The binder covers a largely helical surface of a Chromatiaceae sulfotransferase family protein, where nonpolar side chains lie among charged ones.

Target sequence: MKTLWIHAGMPKCGSSALQVFLAKNRQRLLAEGIDYLALSDLSQAKKGGITSGNAGFLSRSMLDKADEGYFQDDGTLYQSLLDAVSNTKTESCLLSSEFFAFVGTDAYRKLLEDLRAQDCQAKCIYYVRRQDQVLVSGYMQKVKRHHYTGDPETFVRDTYQEYVLLRYYDSARRFEQLFGAGNLIVGLYEATQRHPKGIAGDFLAKLLGHCPKWVAPQPAVNPSPSPVELKLMLAANRYRPRMRFSDILAANSAGSGRSRPYERHHLLAPAMTETVLDYFAEQNQLLAEHYTHGEAFPPYQASPHLDLNNIPVDADDLMDIVAGFLVNFDQRLAKLEQSAVSSG

The starting design is a 90-residue minibinder: MDEEEIDKKLEDLSKELQELMEELMKDADDDDGDDDDYDFVLAFLNVMKVMVNDFKFSPETKVKVLEIKIMVVKEAKKFIKELRKIKRRR

Computed backbone of the complex, before any changes:
């Protein structure tokens, strides 16, 4: 009997770093008995598009038509999955996408029935992260990618009760009921950050029962915007520039020759953080008891609130950001001049 | 240059940025349709205005920052002039 592993995220829990690792190491994974299936979604990830793993479009096609992110499949993508599972030469196959966290019960039941018809069982693995951190990361993504202009407290206050996937015990129970007892693994994102080989090492230890020696230590850095960059992105978002504007802000800081540590800002006042964590306290306690073997999230340690209206500023950081814009202006003018000459 | 002189020059610079934004918004209104180049410049000018108005610096740092901001506004003016020239050709 073959096994299909479904890595279901969750969002903001290290899926991008894991998915890059899986794609780059597909041949080594085959030698370990895991076929990270080469569906059409790998092509797009390798070209620098939106990376939602090897099953981004597949998982999106399994969403409700009304869901944000729905992708209409004419059946060929779903059939290519079933064919790939049937044709694999390994004991295990793997799909990864954050969108699997949002797939409904009926779509999962259909998939599981079709897999059983091919003598294939399904197992599910995903990570969860303390809810305040997920919400802050979501805020930053909204600012970077979706022109959000509100402050962090407003975003969190408007979101935390409505985002049902943050009810981690309820979600784990649902996945266990779908996949069966013993077929669900839930990991804590924070534990992967302490693992010597990062999320890739933790993930493979959970799938294989050990971490292979060939797994290299992962680069630690997927930088969030600094408070200065975040404030400037908010100012820019009023005019809804293309996403490249935020990339220019981030790249200019990195290109200055001054190394920036990856950092998370304390954008939520302690009272808001405590409100969120108190709201989820029972969910988190039950999750630890039933699904993570007593392991809990790190306790919240209150620290000074970083108010975006009162940011300490290094003038050199501002100059690096500005220099990048001046270079980009020159490049943009050059392209426009080429277009005007070619047309005229 | 003392702190009062610096603060006055930053206020004057904030006024100049606002005038540039207003002029550019007129150009965007007169152009046919959505134009990423105008949106990009408007976003940049608002970033510059936030840098002038919303960040606080020590007096020693303020002189260096003021010089940087003046230089950037001069370059933005050159960019806007060239953008207008190119757009009228199209």
């Amino acid at each position: 009997m073959k096994t299909l592993w479904i890595h279901a995220g969750m969002p903001k829990c290290g899926s991008s770093a894991l998915q890059v690792f899986l794609a780059k190491n597909r041949q080594r994974l085959l030698a370990e008995g895991i076929d990270y299936l080469a569906l059409s979604d790998l092509s797009q990830a390798k070209k620098g598009g939106i990376t939602s793993g090897n099953a981004g479009f597949l998982s999106r096609s399994m969403l409700d038509k009304a869901d944000e992110g729905y992708f209409q499949d004419d059946g060929t993508l779903y059939q290519s999955l079933l064919d790939a599972v049937s044709n694999t030469k390994t004991e295990s196959c793997l799909l990864s996408s954050e969108f699997f966290a949002f797939v409904g019960t009926d779509a999962y039941r259909k998939l599981l029935e079709d897999l059983r018809a091919q003598d294939c069982q399904a197992k599910c693995i995903y990570y969860v992260r303390r809810q305040d951190q997920v919400l802050v990361s979501g805020y930053m993504q909204k600012v970077k990618r979706h022109h959000y202009t509100g402050d962090p407290e407003t975003f969190v206050r408007d979101t935390y009760q409505e985002y049902v996937l943050l009810r981690y015990y309820d979600s784990a129970r649902r996945f266990e009921q779908l996949f069966g007892a013993g077929n669900l693994i839930v990991g804590l994102y924070e534990a992967t950050q302490r693992h010597p080989k990062g999320i890739a090492g933790d993930f493979l230890a959970k799938l294989l029962g050990h971490c292979p020696k060939w797994v290299a230590p992962q680069p630690a850095v997927n930088p969030s915007p600094s408070p200065v960059e975040l404030k400037l992105m908010l100012a820019a978002n009023r005019y809804r520039p293309r996403m490249r504007f935020s990339d220019i802000l981030a790249a200019n800081s990195a290109g200055s020759g001054r190394s920036r540590p990856y950092e998370r800002h304390h954008l939520l006042a302690p009272a808001m953080t405590e409100t969120v964590l108190d709201y989820f306290a029972e969910q988190n306690q039950l999750l630890a008891e039933h699904y993570t073997h007593g392991e809990a999230f790190p306790p919240y340690q209150a620290s000074p609130h970083l108010d975006l209206n009162n940011i300490p500023v290094d003038a050199d950081d501002l100059m690096d950001i500005v220099a990048g814009f001046l270079v980009n202006f020159d490049q943009r003018l050059a392209k426009l001049e080429q277009s005007a000459v070619s047309s005229g | 240059m003392d702190e009062e002189e610096i603060d006055k020059k930053l206020e004057d610079l904030s006024k100049e940025l606002q005038e540039l934004m207003e002029e550019l918004m007129k150009d965007a209104d007169d152009d046919d349709g959505d134009d990423d180049d105008y949106d990009f410049v408007l976003a940049f000018l608002n970033v510059m205005k936030v840098m002038v108005n919303d960040f606080k610096f020590s007096p020693e740092t303020k002189v260096k920052v003021l010089e940087i901001k003046i230089m950037v506004v001069k370059e933005a003016k050159k960019f806007i002039k060239e953008l207008r020239k190119i757009k009228r050709r199209r």

All structures and changes in binding described here are computed predictions, not experimental observations. Each step mutates the parent sequence, meaning the best design so far. Residues cited with numbers up to 90 are the binder's, and those above 200 are the target's.

## Step 1: Positions 54 and 90

Problem: What follows from D to A at position 54, in helix 2, with R to N at position 90, the binder's C-terminus?

Solution: The modelled interface deteriorates, and both mutations are dropped. D54 rests against target K231, while R90 has no steady partner. The variant cannot be placed reliably. Shortening D54 may be responsible, but neither mutation is tested alone.

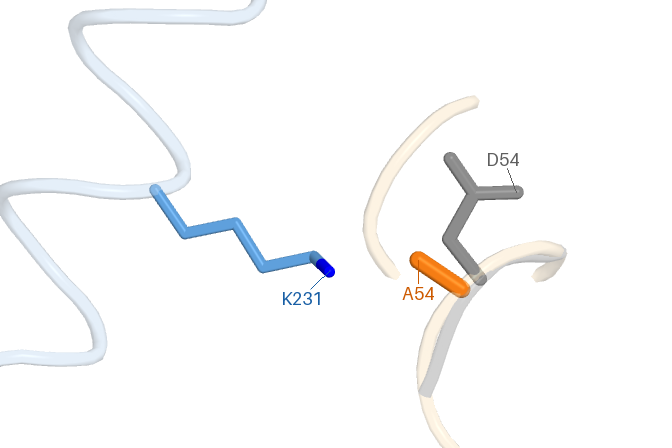
D to A at position 54 beside target K231, with the old side chain gray, the new one orange and the target blue. Dashes in these pictures mark polar contacts in a single prediction; the discussion ignores those that don't recur across predictions.

## Step 2: Positions 57 and 79

Problem: How does the binder respond to F to E at position 57, in a loop, and F to G at position 79, in helix 3?

Solution: It is inferior by the score, so the parent sequence stays. F57 covers target V313 and L318, and F79 meets R332 and L333. No dependable arrangement emerges for the variant, plausibly because two patches lose their aromatic cover at once.

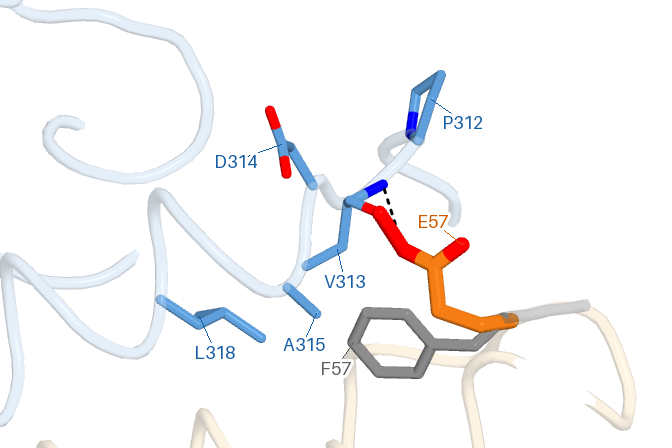
F to E at position 57, with target V313, A315 and L318.

## Step 3: Position 47

Problem: What does V to Q at position 47, in helix 2, do?

Solution: The modelled interface deteriorates, and valine is retained. V47 nestles among target L232, A236 and F245. Glutamine's placement is uncertain, but these nonpolar side chains would offer its amide no hydrogen bonds.

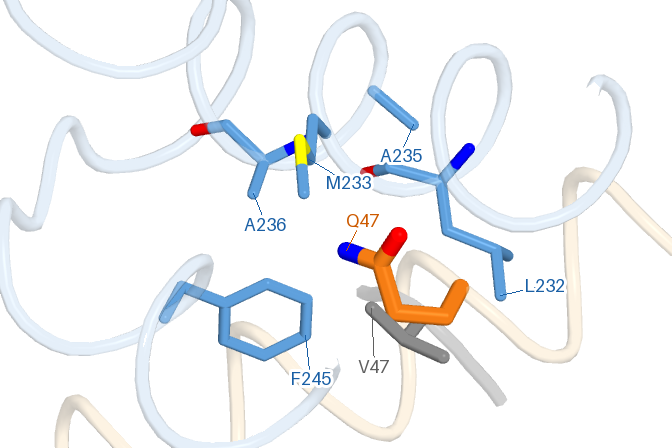
V to Q at position 47, with target L232, A236 and F245.

## Step 4: Position 37

Problem: Does D to E at position 37, in helix 2, make a difference?

Solution: The score is essentially unchanged, and the parent sequence stands. Both acids form a salt bridge with target R332. The longer glutamate also reaches L336, without evident benefit.

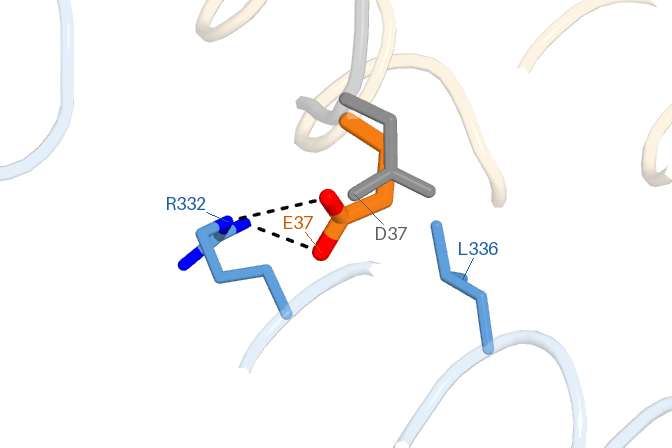
D to E at position 37, with target R332 and L336.

## Step 5: Position 44

Problem: How does F to E at position 44, in helix 2, fare?

Solution: By the score it is inferior, and it is discarded. F44 lies against the target rings F325 and F329. The variant has no trustworthy placement, probably because burying a charge among these aromatics is costly.

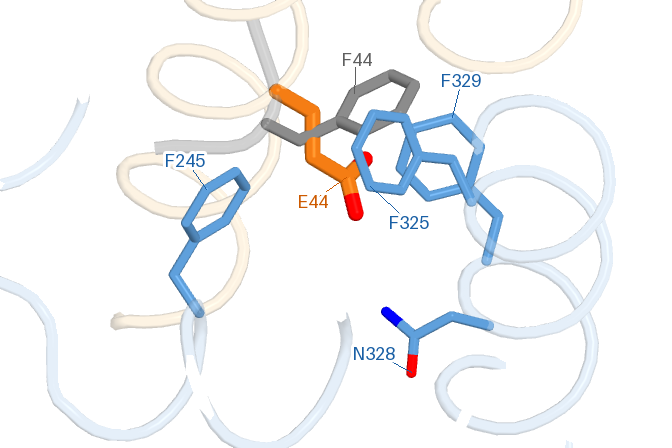
F to E at position 44, with target F325 and F329.

## Step 6: Position 79

Problem: What comes of F to E at position 79, in helix 3?

Solution: The modelled interface deteriorates, so F79 stays. Its ring contacts target R332 and L333. An acid could in principle pair with the arginine, but no reliable structure supports that. Nonpolar bulk seems more useful here, consistent with step 2.

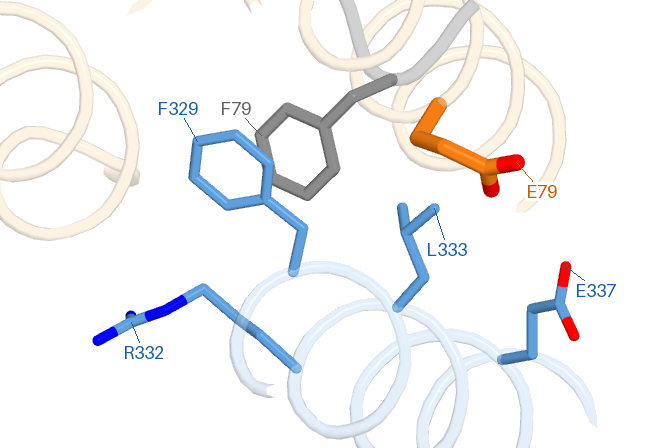
F to E at position 79, overlaid on the parent's pose, with target R332 and L333.

## Step 7: Position 82

Problem: What is the effect of E to P at position 82, in helix 3?

Solution: The variant is inferior by the score and is set aside. E82 touches target L333 and sits near the like-charged E337. Proline removes that repulsion but may disrupt the helix, though the variant's geometry is unresolved.

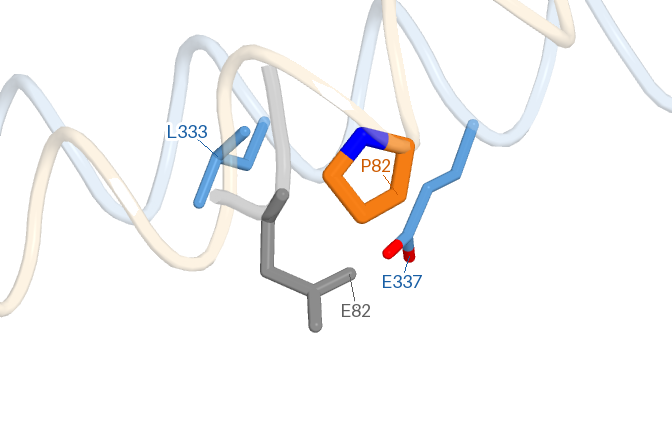
E to P at position 82, overlaid on the parent's pose, with target L333 and E337.

## Step 8: Position 72

Problem: What happens with V to A at position 72, in helix 3?

Solution: The modelled interface improves, and A72 enters the parent sequence. Valine presses on target V322, whereas alanine only grazes V322 and L326. The contacts do not explain the gain. Alanine's stronger preference for helices is one possible reason.

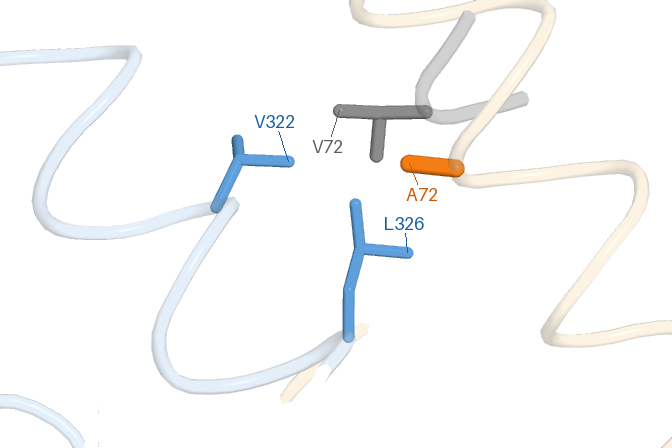
V to A at position 72, with target V322 and L326.

## Step 9: Positions 76 and 82

Problem: How do A to N at position 76 and E to M at position 82, both in helix 3, fare together?

Solution: The modelled interface deteriorates sharply, and neither is kept. A76 sits against target F329, and E82 against L333, while the new contacts cannot be established. A larger, polar asparagine may fit poorly beside F329, but its effect cannot be separated from methionine's.

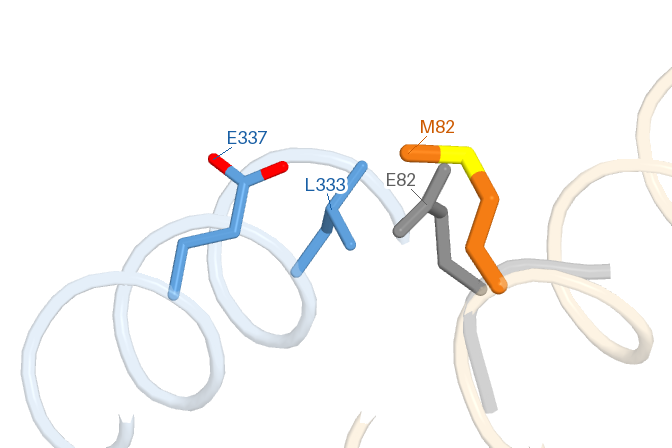
E to M at position 82, with target L333 and E337.

## Step 10: Position 43

Problem: What does A to I at position 43, in helix 2, bring?

Solution: The design is about level by the score, so alanine remains. A43 contacts target F245 and I248, and isoleucine adds R242 and F325. The site apparently accommodates extra bulk without rewarding it.

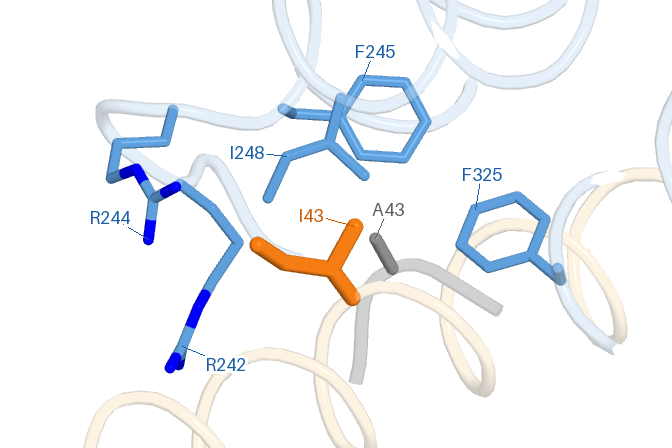
A to I at position 43, with target R242, F245, I248 and F325.

## Step 11: Positions 75 and 78

Problem: What follows from E to K at position 75 and K to R at position 78, both in helix 3?

Solution: The pair is superior by the score and is carried forward. E75 lies near another acid, target D330. K75 forms a salt bridge with it and also rests along L326 and F329. Either residue at 78 only brushes L333. Elsewhere, binder V50 gains target A236 and Y239, D54 gains A235, and F55 loses L318. Turning repulsion into attraction is a plausible explanation, although the charge reversal is not tested alone.

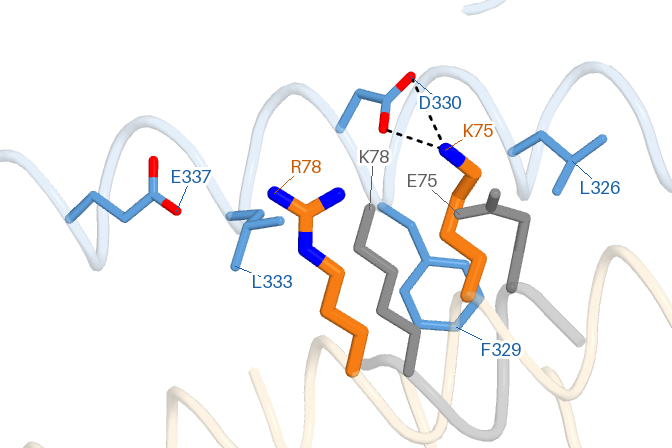
E to K at position 75 and K to R at position 78, with target L326, F329, D330 and L333.

## Step 12: Positions 44 and 65

Problem: What results from F to P at position 44, in helix 2, and V to W at position 65, in helix 3?

Solution: The variant is far inferior by the score, and the parent sequence stands. F44 engages target F325 and F329, while V65 just skims A315. No credible arrangement is found afterwards. Proline removes the ring and may bend the helix, and tryptophan may be too bulky, so either could contribute.

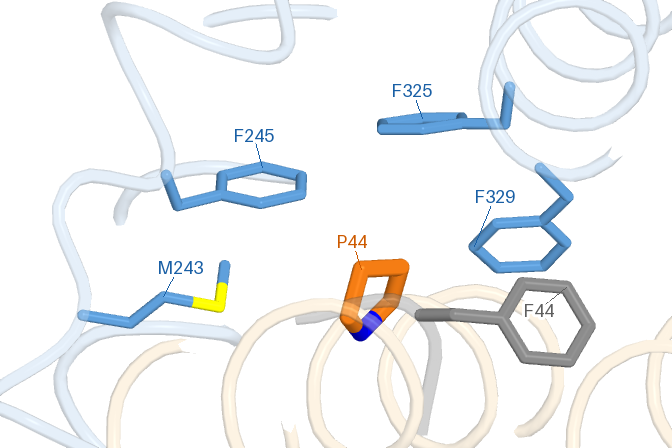
F to P at position 44, with target F325 and F329.

## Step 13: Positions 50 and 65

Problem: What about V to I at position 50, in helix 2, with V to I at position 65, in helix 3?

Solution: The modelled interface improves, and both are kept. I50 retains valine's target partners, L232, A235, A236 and Y239. Position 65 trades a glancing touch on A315 for packing against M319, while binder D54 loses a hydrogen bond to Y239. Slightly larger nonpolar side chains may fill space better, though each mutation's share is unknown.

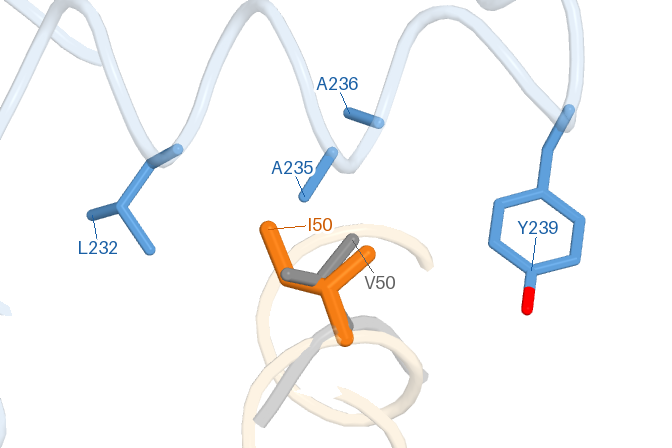
V to I at position 50, with target L232, A235, A236 and Y239.

## Step 14: Position 46

Problem: How does N to L at position 46, in helix 2, affect the design?

Solution: It is superior by the score, and L46 is adopted. Asparagine contacts only target F245, whereas leucine also reaches A236, Y239 and P241, a largely nonpolar patch that probably suits it better. Elsewhere, binder D39 gains target M243, F44 gains L326, and F55 gains K231. Binder D36 and D39 lose salt bridges to R244, and F40 loses I248.

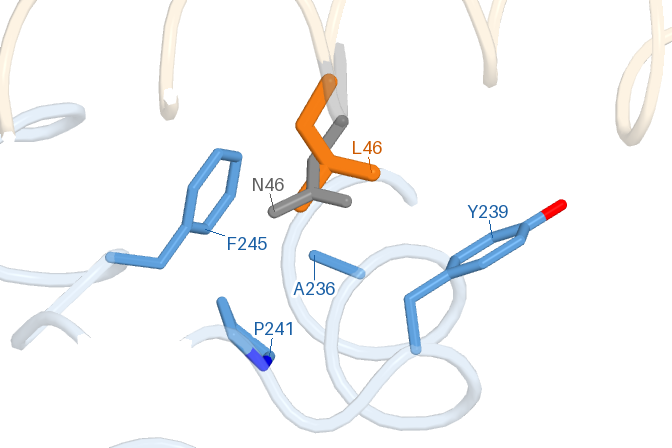
N to L at position 46, with target A236, Y239, P241 and F245.

## The resulting design

The best design comes from step 14 and carries the new residues L46, I50, I65, A72, K75 and R78. It is far superior to the start by the score, and its interface is predicted with confidence.

Final sequence: MDEEEIDKKLEDLSKELQELMEELMKDADDDDGDDDDYDFVLAFLLVMKIMVNDFKFSPETKVKILEIKIMAVKKAKRFIKELRKIKRRR

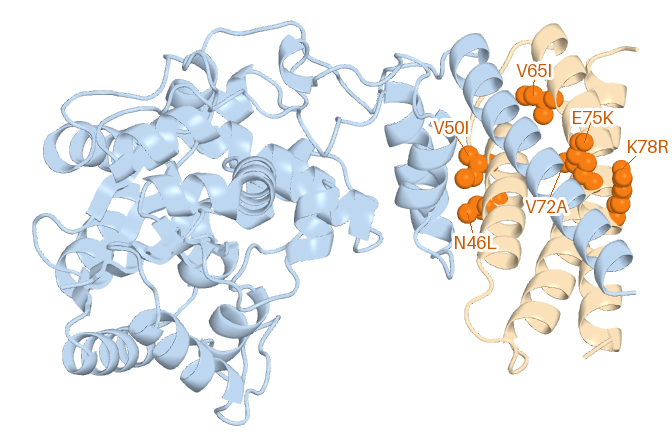
The final complex, with the target pale blue, the binder pale orange and side chains that differ from the start as orange spheres.

## What the target wants

The predictions favor a nonpolar face built from binder helices 2 and 3 and their connecting loop. Aromatic F40 and F44 meet target F325 and F329, F79 covers F329, L333 and L336, and F55 and F57 gather around V313. Aliphatic side chains at 46, 47 and 50 suit the target patch around A236 and F245, and I65 meets M319. Alanine is preferred to valine at 72, while 43 accepts alanine or isoleucine.

Around this core, the modelled design pairs opposite charges: binder acids at 36 and 37 with target R332, K75 with D330, and R78 with E337. Support for the choices at 50, 57, 65, 75 and 78 comes only from paired mutations.

The predictions argue against an amide at 47, acids in place of the rings at 44 and 79, and proline within the contacting helices.